The target is a Gcp-like domain-containing protein from the Parcubacteria group: MYLVIDVTTENPQLILYQSKKMIATYSWSGISDLSEKLLVEIDKFLAVNKIKLADVKKFRAKTNPRFMMTSNIVKTTVSILKWANG

The starting binder is a nanobody: QVQLQESGGGLEQPGGSLRLSCATSGVLVIDSDVGWYRQAPGKQRELVATFLKSGRLEYADFVEGRFTISRDNAKNTVYLQMNGLRPEDTAVYYCHATVYLDGGSSDVTYWGQGTQVTVSS

A model of the two together, with the target as the first chain:
């Protein structure tokens, strides 16, 4: 499985792929606290799908240069998740 | 584990009909917004029809009354009756189910694998 964190628009979403097929997407309203909430929202999404972080083998950020702060938050979060999976 | 399994796609003539089905498990269709998206090659996935949890039906403008969405709660299944098919309806049709979390402040959407609909020119 791998997870895409998509912040190319003002509505952040998480996209879960299995065998190159999109199986679930997750969205939430409001981006004001993204730096504080992104990891929490990722954890909720994985839990709802009964997926452990260790089961996610790849992480990818989809970013938009027009939203620089949001893009930096997502790139940092991806780095943390890759380190947590070792 | 949530699973959505589409069926009923195929090859049709212009003006023909197809009925798509989406057998759903792991979530109840009555508790969800359920419906259909489609994706033609090289295009973005676009909404076709939604049967809202509230019971309200929504259709994309391009449907123009030709498609009807329905839901069978006992079978946990969603249908799309497609009439008056046109070549531009050619696409992969994906069933979806959306469940709202945190009092509606977030949502998760589950996707099927897709069923191909091809309308000859």
């Amino acid at each position: 499985m791998y997870l895409v964190i998509d912040v190319t628009t003002e509505n952040p979403q998480l996209i879960l792929y299995q065998s190159k097929k999109m199986i679930a997407t997750y969205s939430w309203s409001g981006i004001s606290d993204l730096s504080e909430k992104l990891l929490v929202e990722i954890d909720k999404f994985l839990a709802v799908n009964k997926i452990k972080l260790a089961d996610v083998k790849k992480f990818r950020a989809k970013t938009n240069p027009r939203f620089m702060m949001t893009s930096n938050i997502v790139k940092t979060t991806v780095s943390i998740l890759k380190w947590a999976n070792g | 584990q949530v699973q959505l399994q589409e069926s009923g796609g195929g090859l049709e003539q212009p003006g023909g009909s197809l009925r798509l089905s989406c057998a759903t498990s792991g979530v109840l269709v009555i508790d969800s917004d359920v419906g259909w998206y489609r994706q033609a090659p090289g295009k973005q996935r676009e909404l076709v029809a939604t049967f809202l949890k509230s019971g309200r039906l929504e259709y994309a403008d391009f449907v123009e009354g030709r498609f009807t969405i329905s839901r069978d709660n006992a079978k946990n299944t969603v249908y799309l009756q497609m009439n008056g098919l046109r070549p531009e309806d050619t696409a992969v049709y994906y069933c979806h189910a959306t469940v709202y979390l945190d009092g509606g402040s977030s949502d998760v959407t589950y996707w099927g694998q897709g069923t191909q609909v091809t309308v000859s020119s």

Numbering runs sequentially along each chain, without an antibody scheme. The site comprises a target strand, roughly Lys21 to Trp28, and a helix bearing Glu41, Lys44, Phe45, Val48 and Asn49. The binder's CDR3 lies along that strand, pairing backbone to backbone. All structures here, and all verdicts on binding, are computed rather than measured.

Does isoleucine in place of the binder's Leu57 loosen its predicted hold on the target? No, the hold is about the same. Neither side chain makes steady contact from this CDR2 position, so the starting design remains the running best.

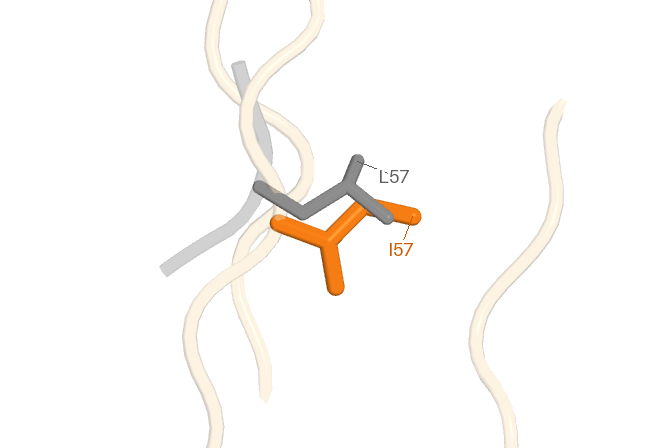
Isoleucine in place of Leu57, with the old side chain gray and the new orange; target residues, blue in these close-ups, are too distant to appear. Only one of the repeated predictions is pictured each time, with dashes for its possible hydrogen bonds; the text follows the consensus of the predictions, so the two can differ.

Would lysine in place of the binder's Leu101 hurt how it sticks? Yes, it is predicted to hurt badly. Leucine rests against the target's Tyr26, whereas the variant finds no convincing placement. A positive charge probably suits neither that ring nor the target's nearby Lys44. Leucine stays.

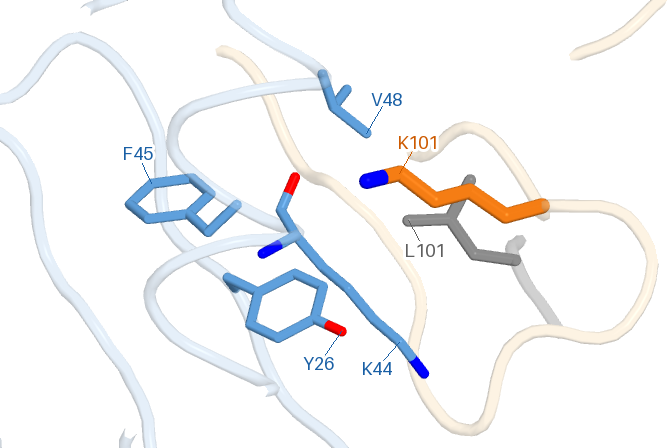
Lysine in place of Leu101, overlaid on the earlier pose, with target Tyr26, Lys44, Phe45 and Val48.

Does serine in place of the binder's Asp107 leave the predicted affinity intact? It actually increases, and this variant becomes the running best. Both residues hydrogen-bond backbone to backbone with the target's Ser27, so the contacts do not explain the gain. Perhaps a small, neutral side chain sits more easily beside the paired strands.

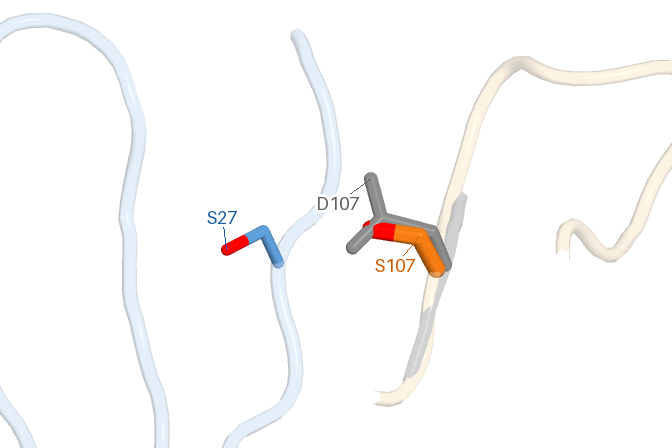
Serine in place of Asp107, with target Ser27.

If we put glutamate in place of the binder's Ser106 and arginine in place of Ser107, does predicted binding go down? Yes, steeply, and both serines stay. Ser106 nestles against the target's Tyr26 and Trp28, and Ser107 pairs with Ser27, but the variant cannot be placed reliably. Long, charged side chains may crowd this stretch, though neither can be blamed individually.

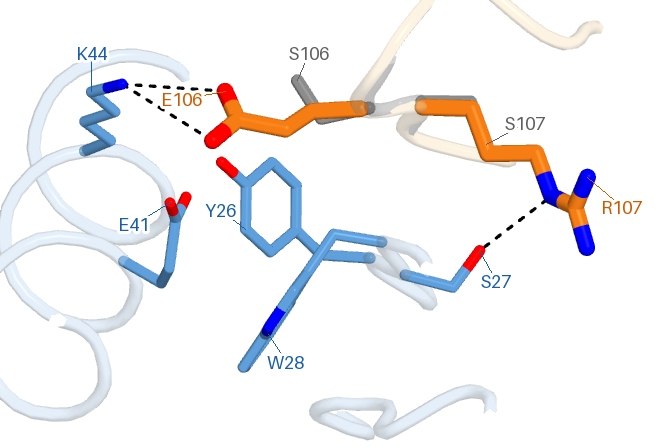
Glutamate in place of Ser106 and arginine in place of Ser107, with target Tyr26, Ser27, Trp28, Glu41 and Lys44.

True or false: leucines in place of the binder's Ser107 and Thr109 would cost it some binding. True, a large loss is predicted, and the pair is dropped. The original residues pair with the backbone of the target's Ser27 and Thr25, while the variant has no dependable pose. Either leucine might disturb that pairing.

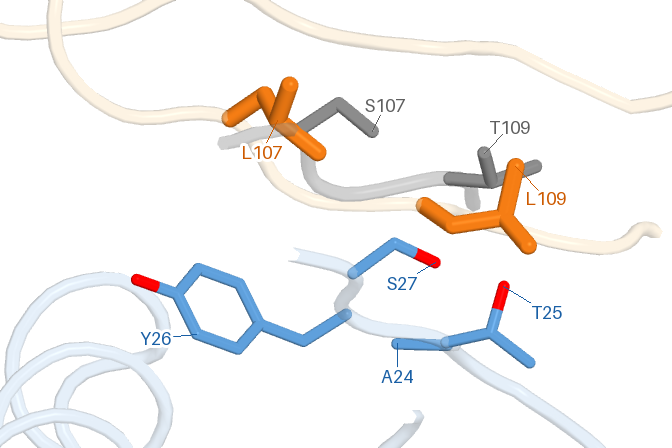
Leucines in place of Ser107 and Thr109, overlaid on the earlier pose, with target Ala24, Thr25, Tyr26 and Ser27.

How would you characterise the impact of asparagine in place of the binder's Thr109? The modelled bound state is strongly destabilised, so threonine stays. Its backbone bond with the target's Thr25 gives way to an uncertain pose. Threonine branches at the beta carbon, which favors an extended strand. Asparagine and leucine both lack that branch, a plausible reason for both results.

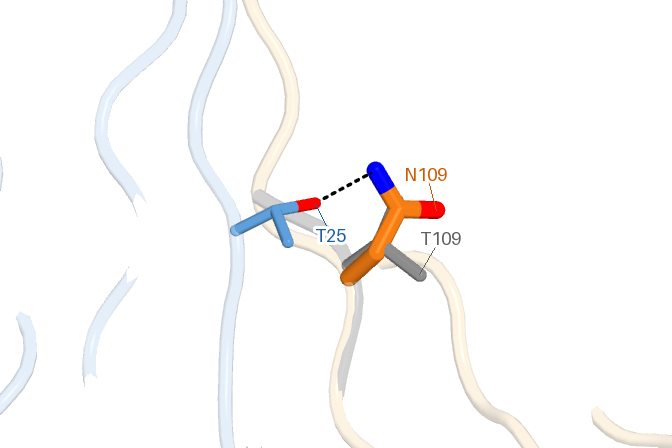
Asparagine in place of Thr109, with target Thr25.

Do arginines in place of the binder's Ile30 and Ser105 reduce its hold? No, the predicted hold becomes firmer, giving a new running best. Position 30, in CDR1, has no steady contact before or after. Arg105 keeps the backbone pairing with the target's Ser29 and adds further hydrogen bonding to it, despite approaching the like-charged Lys37. We cannot say which arginine earns the gain.

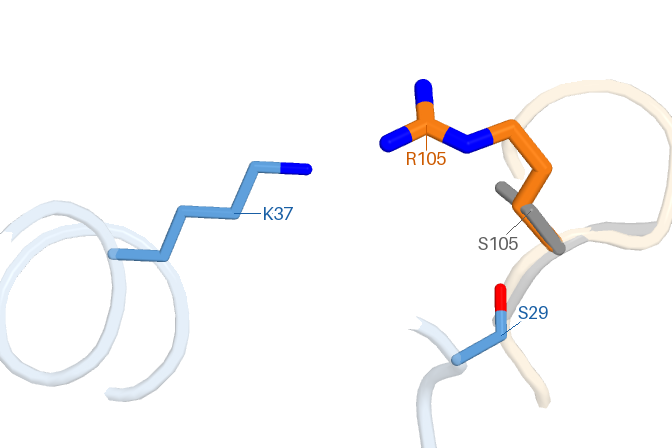
Arginine in place of Ser105, with target Ser29 and Lys37.

Would proline in place of the binder's Ser106 hurt? Yes, it is predicted to hurt greatly, and serine stays. Proline still lies against the target's Tyr26 and Trp28, but the binder's Arg105 loses its hydrogen bonds with Ser29, and its Asp102 moves away from the target's Glu41. The rigid ring probably reshapes the loop.

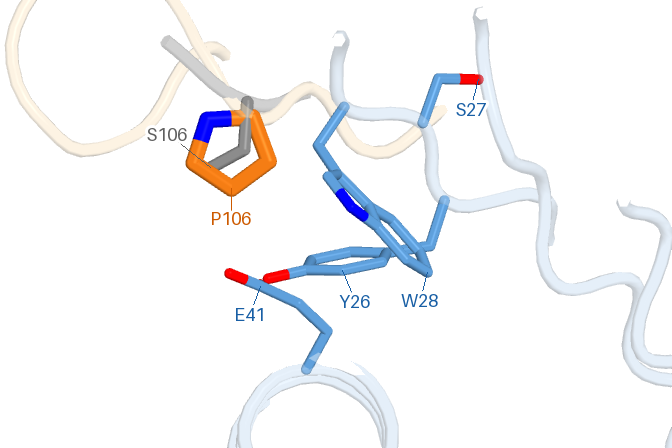
Proline in place of Ser106, with target Tyr26, Ser27, Trp28 and Glu41.

Does isoleucine in place of the binder's Leu57, now on the current running best, leave affinity intact? Yes, predicted affinity is essentially unchanged. Again neither residue steadily touches the target, and the replacement is not adopted here.

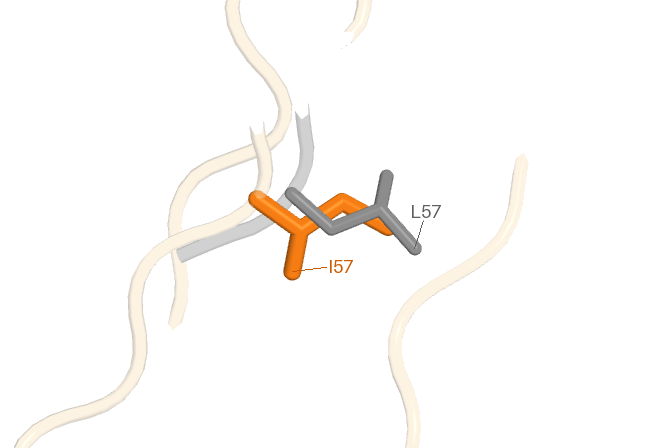
Isoleucine in place of Leu57, with no target residue near enough to draw.

If we introduce histidine in place of the binder's Ser106, does binding go down? Yes, it is predicted to drop sharply. Histidine keeps the contacts with the target's Tyr26 and Trp28 and hydrogen-bonds to Glu41, while the binder's Ser107 gains a bond to Ser27. Yet, as with proline, Arg105 lets go of the target's Ser29 and Asp102 leaves Glu41. New contacts apparently cannot pay for a displaced loop, so serine stays.

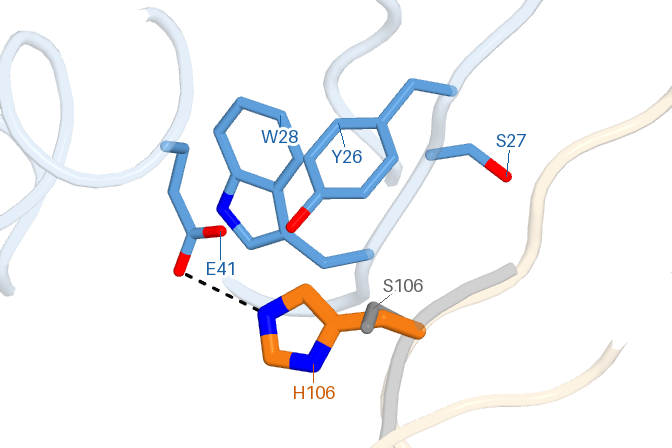
Histidine in place of Ser106, with target Tyr26, Ser27, Trp28 and Glu41.

True or false: isoleucine in place of the binder's Leu101, with lysine in place of Arg105, would cost binding. False; predicted binding is retained, and the running best stands. Leucine by now only grazes the target's Tyr26 and Val48, and isoleucine grazes Tyr26 alone. Lysine keeps the backbone pairing with Ser29, losing the extra bond and the proximity to Lys37. Both replacements preserve the side chain's character, which may explain the tolerance.

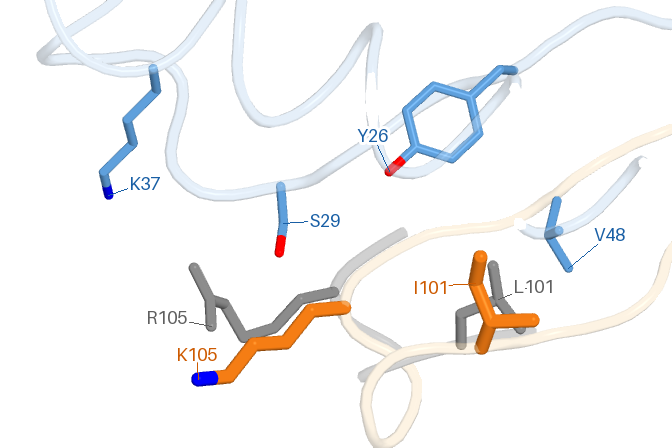
Lysine in place of Arg105 and isoleucine in place of Leu101, with target Tyr26, Ser29, Lys37 and Val48.

What is the impact of putting isoleucine in place of the binder's Leu28, serine in place of Val34, threonine in place of Ser54 and serine in place of Arg105? The computed bound state is about as stable, and none is kept. The first three positions make no steady contact. Ser105 preserves arginine's hydrogen bonds with the target's Ser29 without approaching Lys37, suggesting that arginine is not essential here.

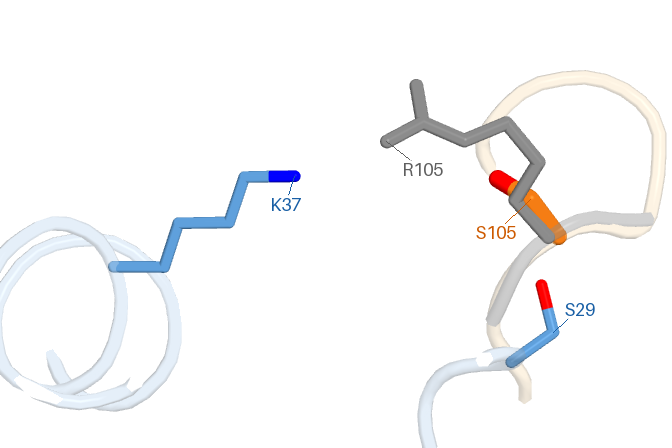
Serine in place of Arg105, with target Ser29 and Lys37.

Does serine in place of the binder's Val108 reduce its hold? Yes, the predicted hold is much weaker, so valine stays. Valine leans on the target's Tyr26, whereas the variant settles into no trustworthy pose. Serine probably sacrifices both hydrophobic contact and valine's preference for a strand.

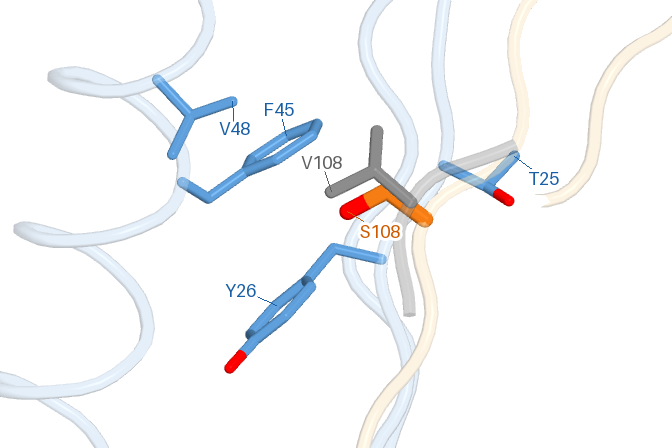
Serine in place of Val108, with target Thr25, Tyr26, Phe45 and Val48.

Would it hurt to put alanine in place of the binder's Val34, tyrosine in place of Leu52, isoleucine in place of Leu57 and tryptophan in place of Tyr110? No, it is predicted to help, and all four enter the running best. Only position 110 steadily meets the target. Tryptophan keeps tyrosine's hydrogen bond to Asn49 but loses its contact with Ala24, and the binder's Val108 leaves the target's Tyr26. These contacts do not account for the gain, and no single replacement can claim it.

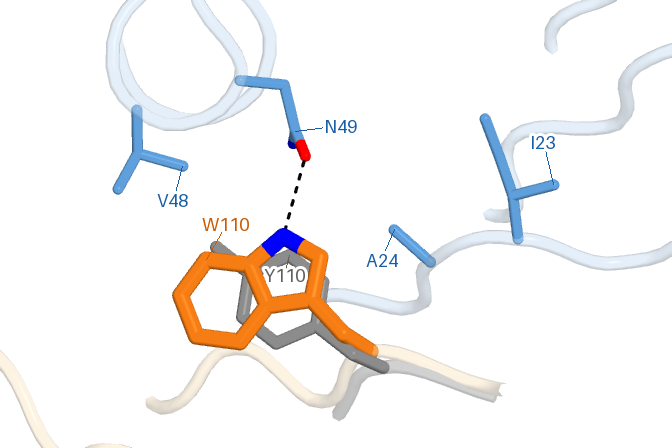
Tryptophan in place of Tyr110, with target Ile23, Ala24, Val48 and Asn49.

Does leucine in place of the binder's Arg105, with glycine in place of Ser107, leave affinity intact? No, predicted affinity falls a long way, and neither is kept. Backbone pairing with the target's Ser29 and Ser27 survives, and the binder's Val108 regains Tyr26. The extra bond to Ser29 disappears, but lysine lost that without penalty. Glycine's flexibility or leucine's greasiness in a polar spot may be responsible.

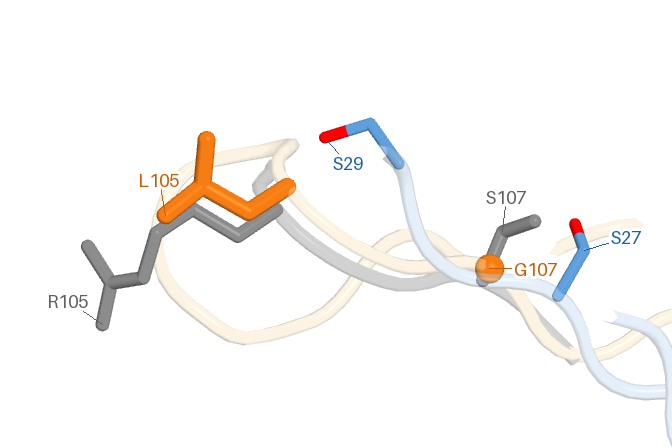
Leucine in place of Arg105 and glycine in place of Ser107, with target Ser27 and Ser29.

If we put glutamate in place of the binder's Asp102 and lysine in place of Arg105, does binding go down? No, it is predicted to hold steady, and the running best is unchanged. Either acid forms a salt bridge with the target's Lys44 while sitting near the like-charged Glu41. Lysine again keeps only the backbone pairing with Ser29.

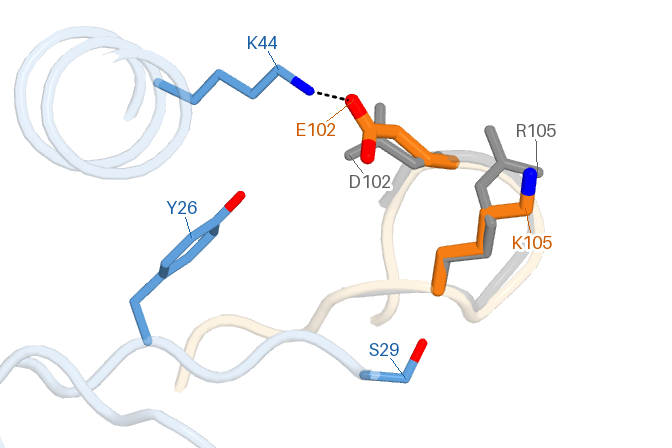
Lysine in place of Arg105 and glutamate in place of Asp102, with target Tyr26, Ser29 and Lys44.

The best design overall carries Arg30, Ala34, Tyr52, Ile57, Arg105, Ser107 and Trp110. It is predicted to bind far better than the start, with moderate confidence in its modelled interface: QVQLQESGGGLEQPGGSLRLSCATSGVLVRDSDAGWYRQAPGKQRELVATFYKSGRIEYADFVEGRFTISRDNAKNTVYLQMNGLRPEDTAVYYCHATVYLDGGRSSVTWWGQGTQVTVSS

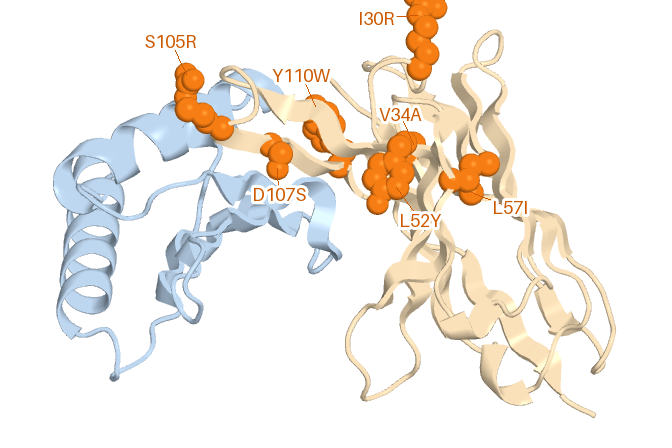
The final complex, with the target pale blue, the binder pale orange and the side chains that differ from the start as orange spheres.

What, then, does this target want? The predictions favor a binder strand whose positions 105, 107, 109 and 111 pair with the backbone of the target's Ser29, Ser27, Thr25 and Ile23. Along it they favor a polar or positive residue at 105, serine at 106 against the target's Tyr26 and Trp28, serine at 107, threonine at 109, and hydrophobic valine at 108, which finally rests on the target's Phe45.

Around that core, the favored designs keep an acid at 102 for the target's Lys44 and an aromatic hydrogen-bonding side chain at 110 for Asn49. The binder's framework Trp111 covers target Met22 to Ala24 and Gln113 bonds to Lys21, though neither was varied. The predictions argue against lysine at 101, proline or histidine at 106, serine at 108 and asparagine at 109. Bulky residues or glycine at 107 are also suspect, although they were tried only alongside other replacements.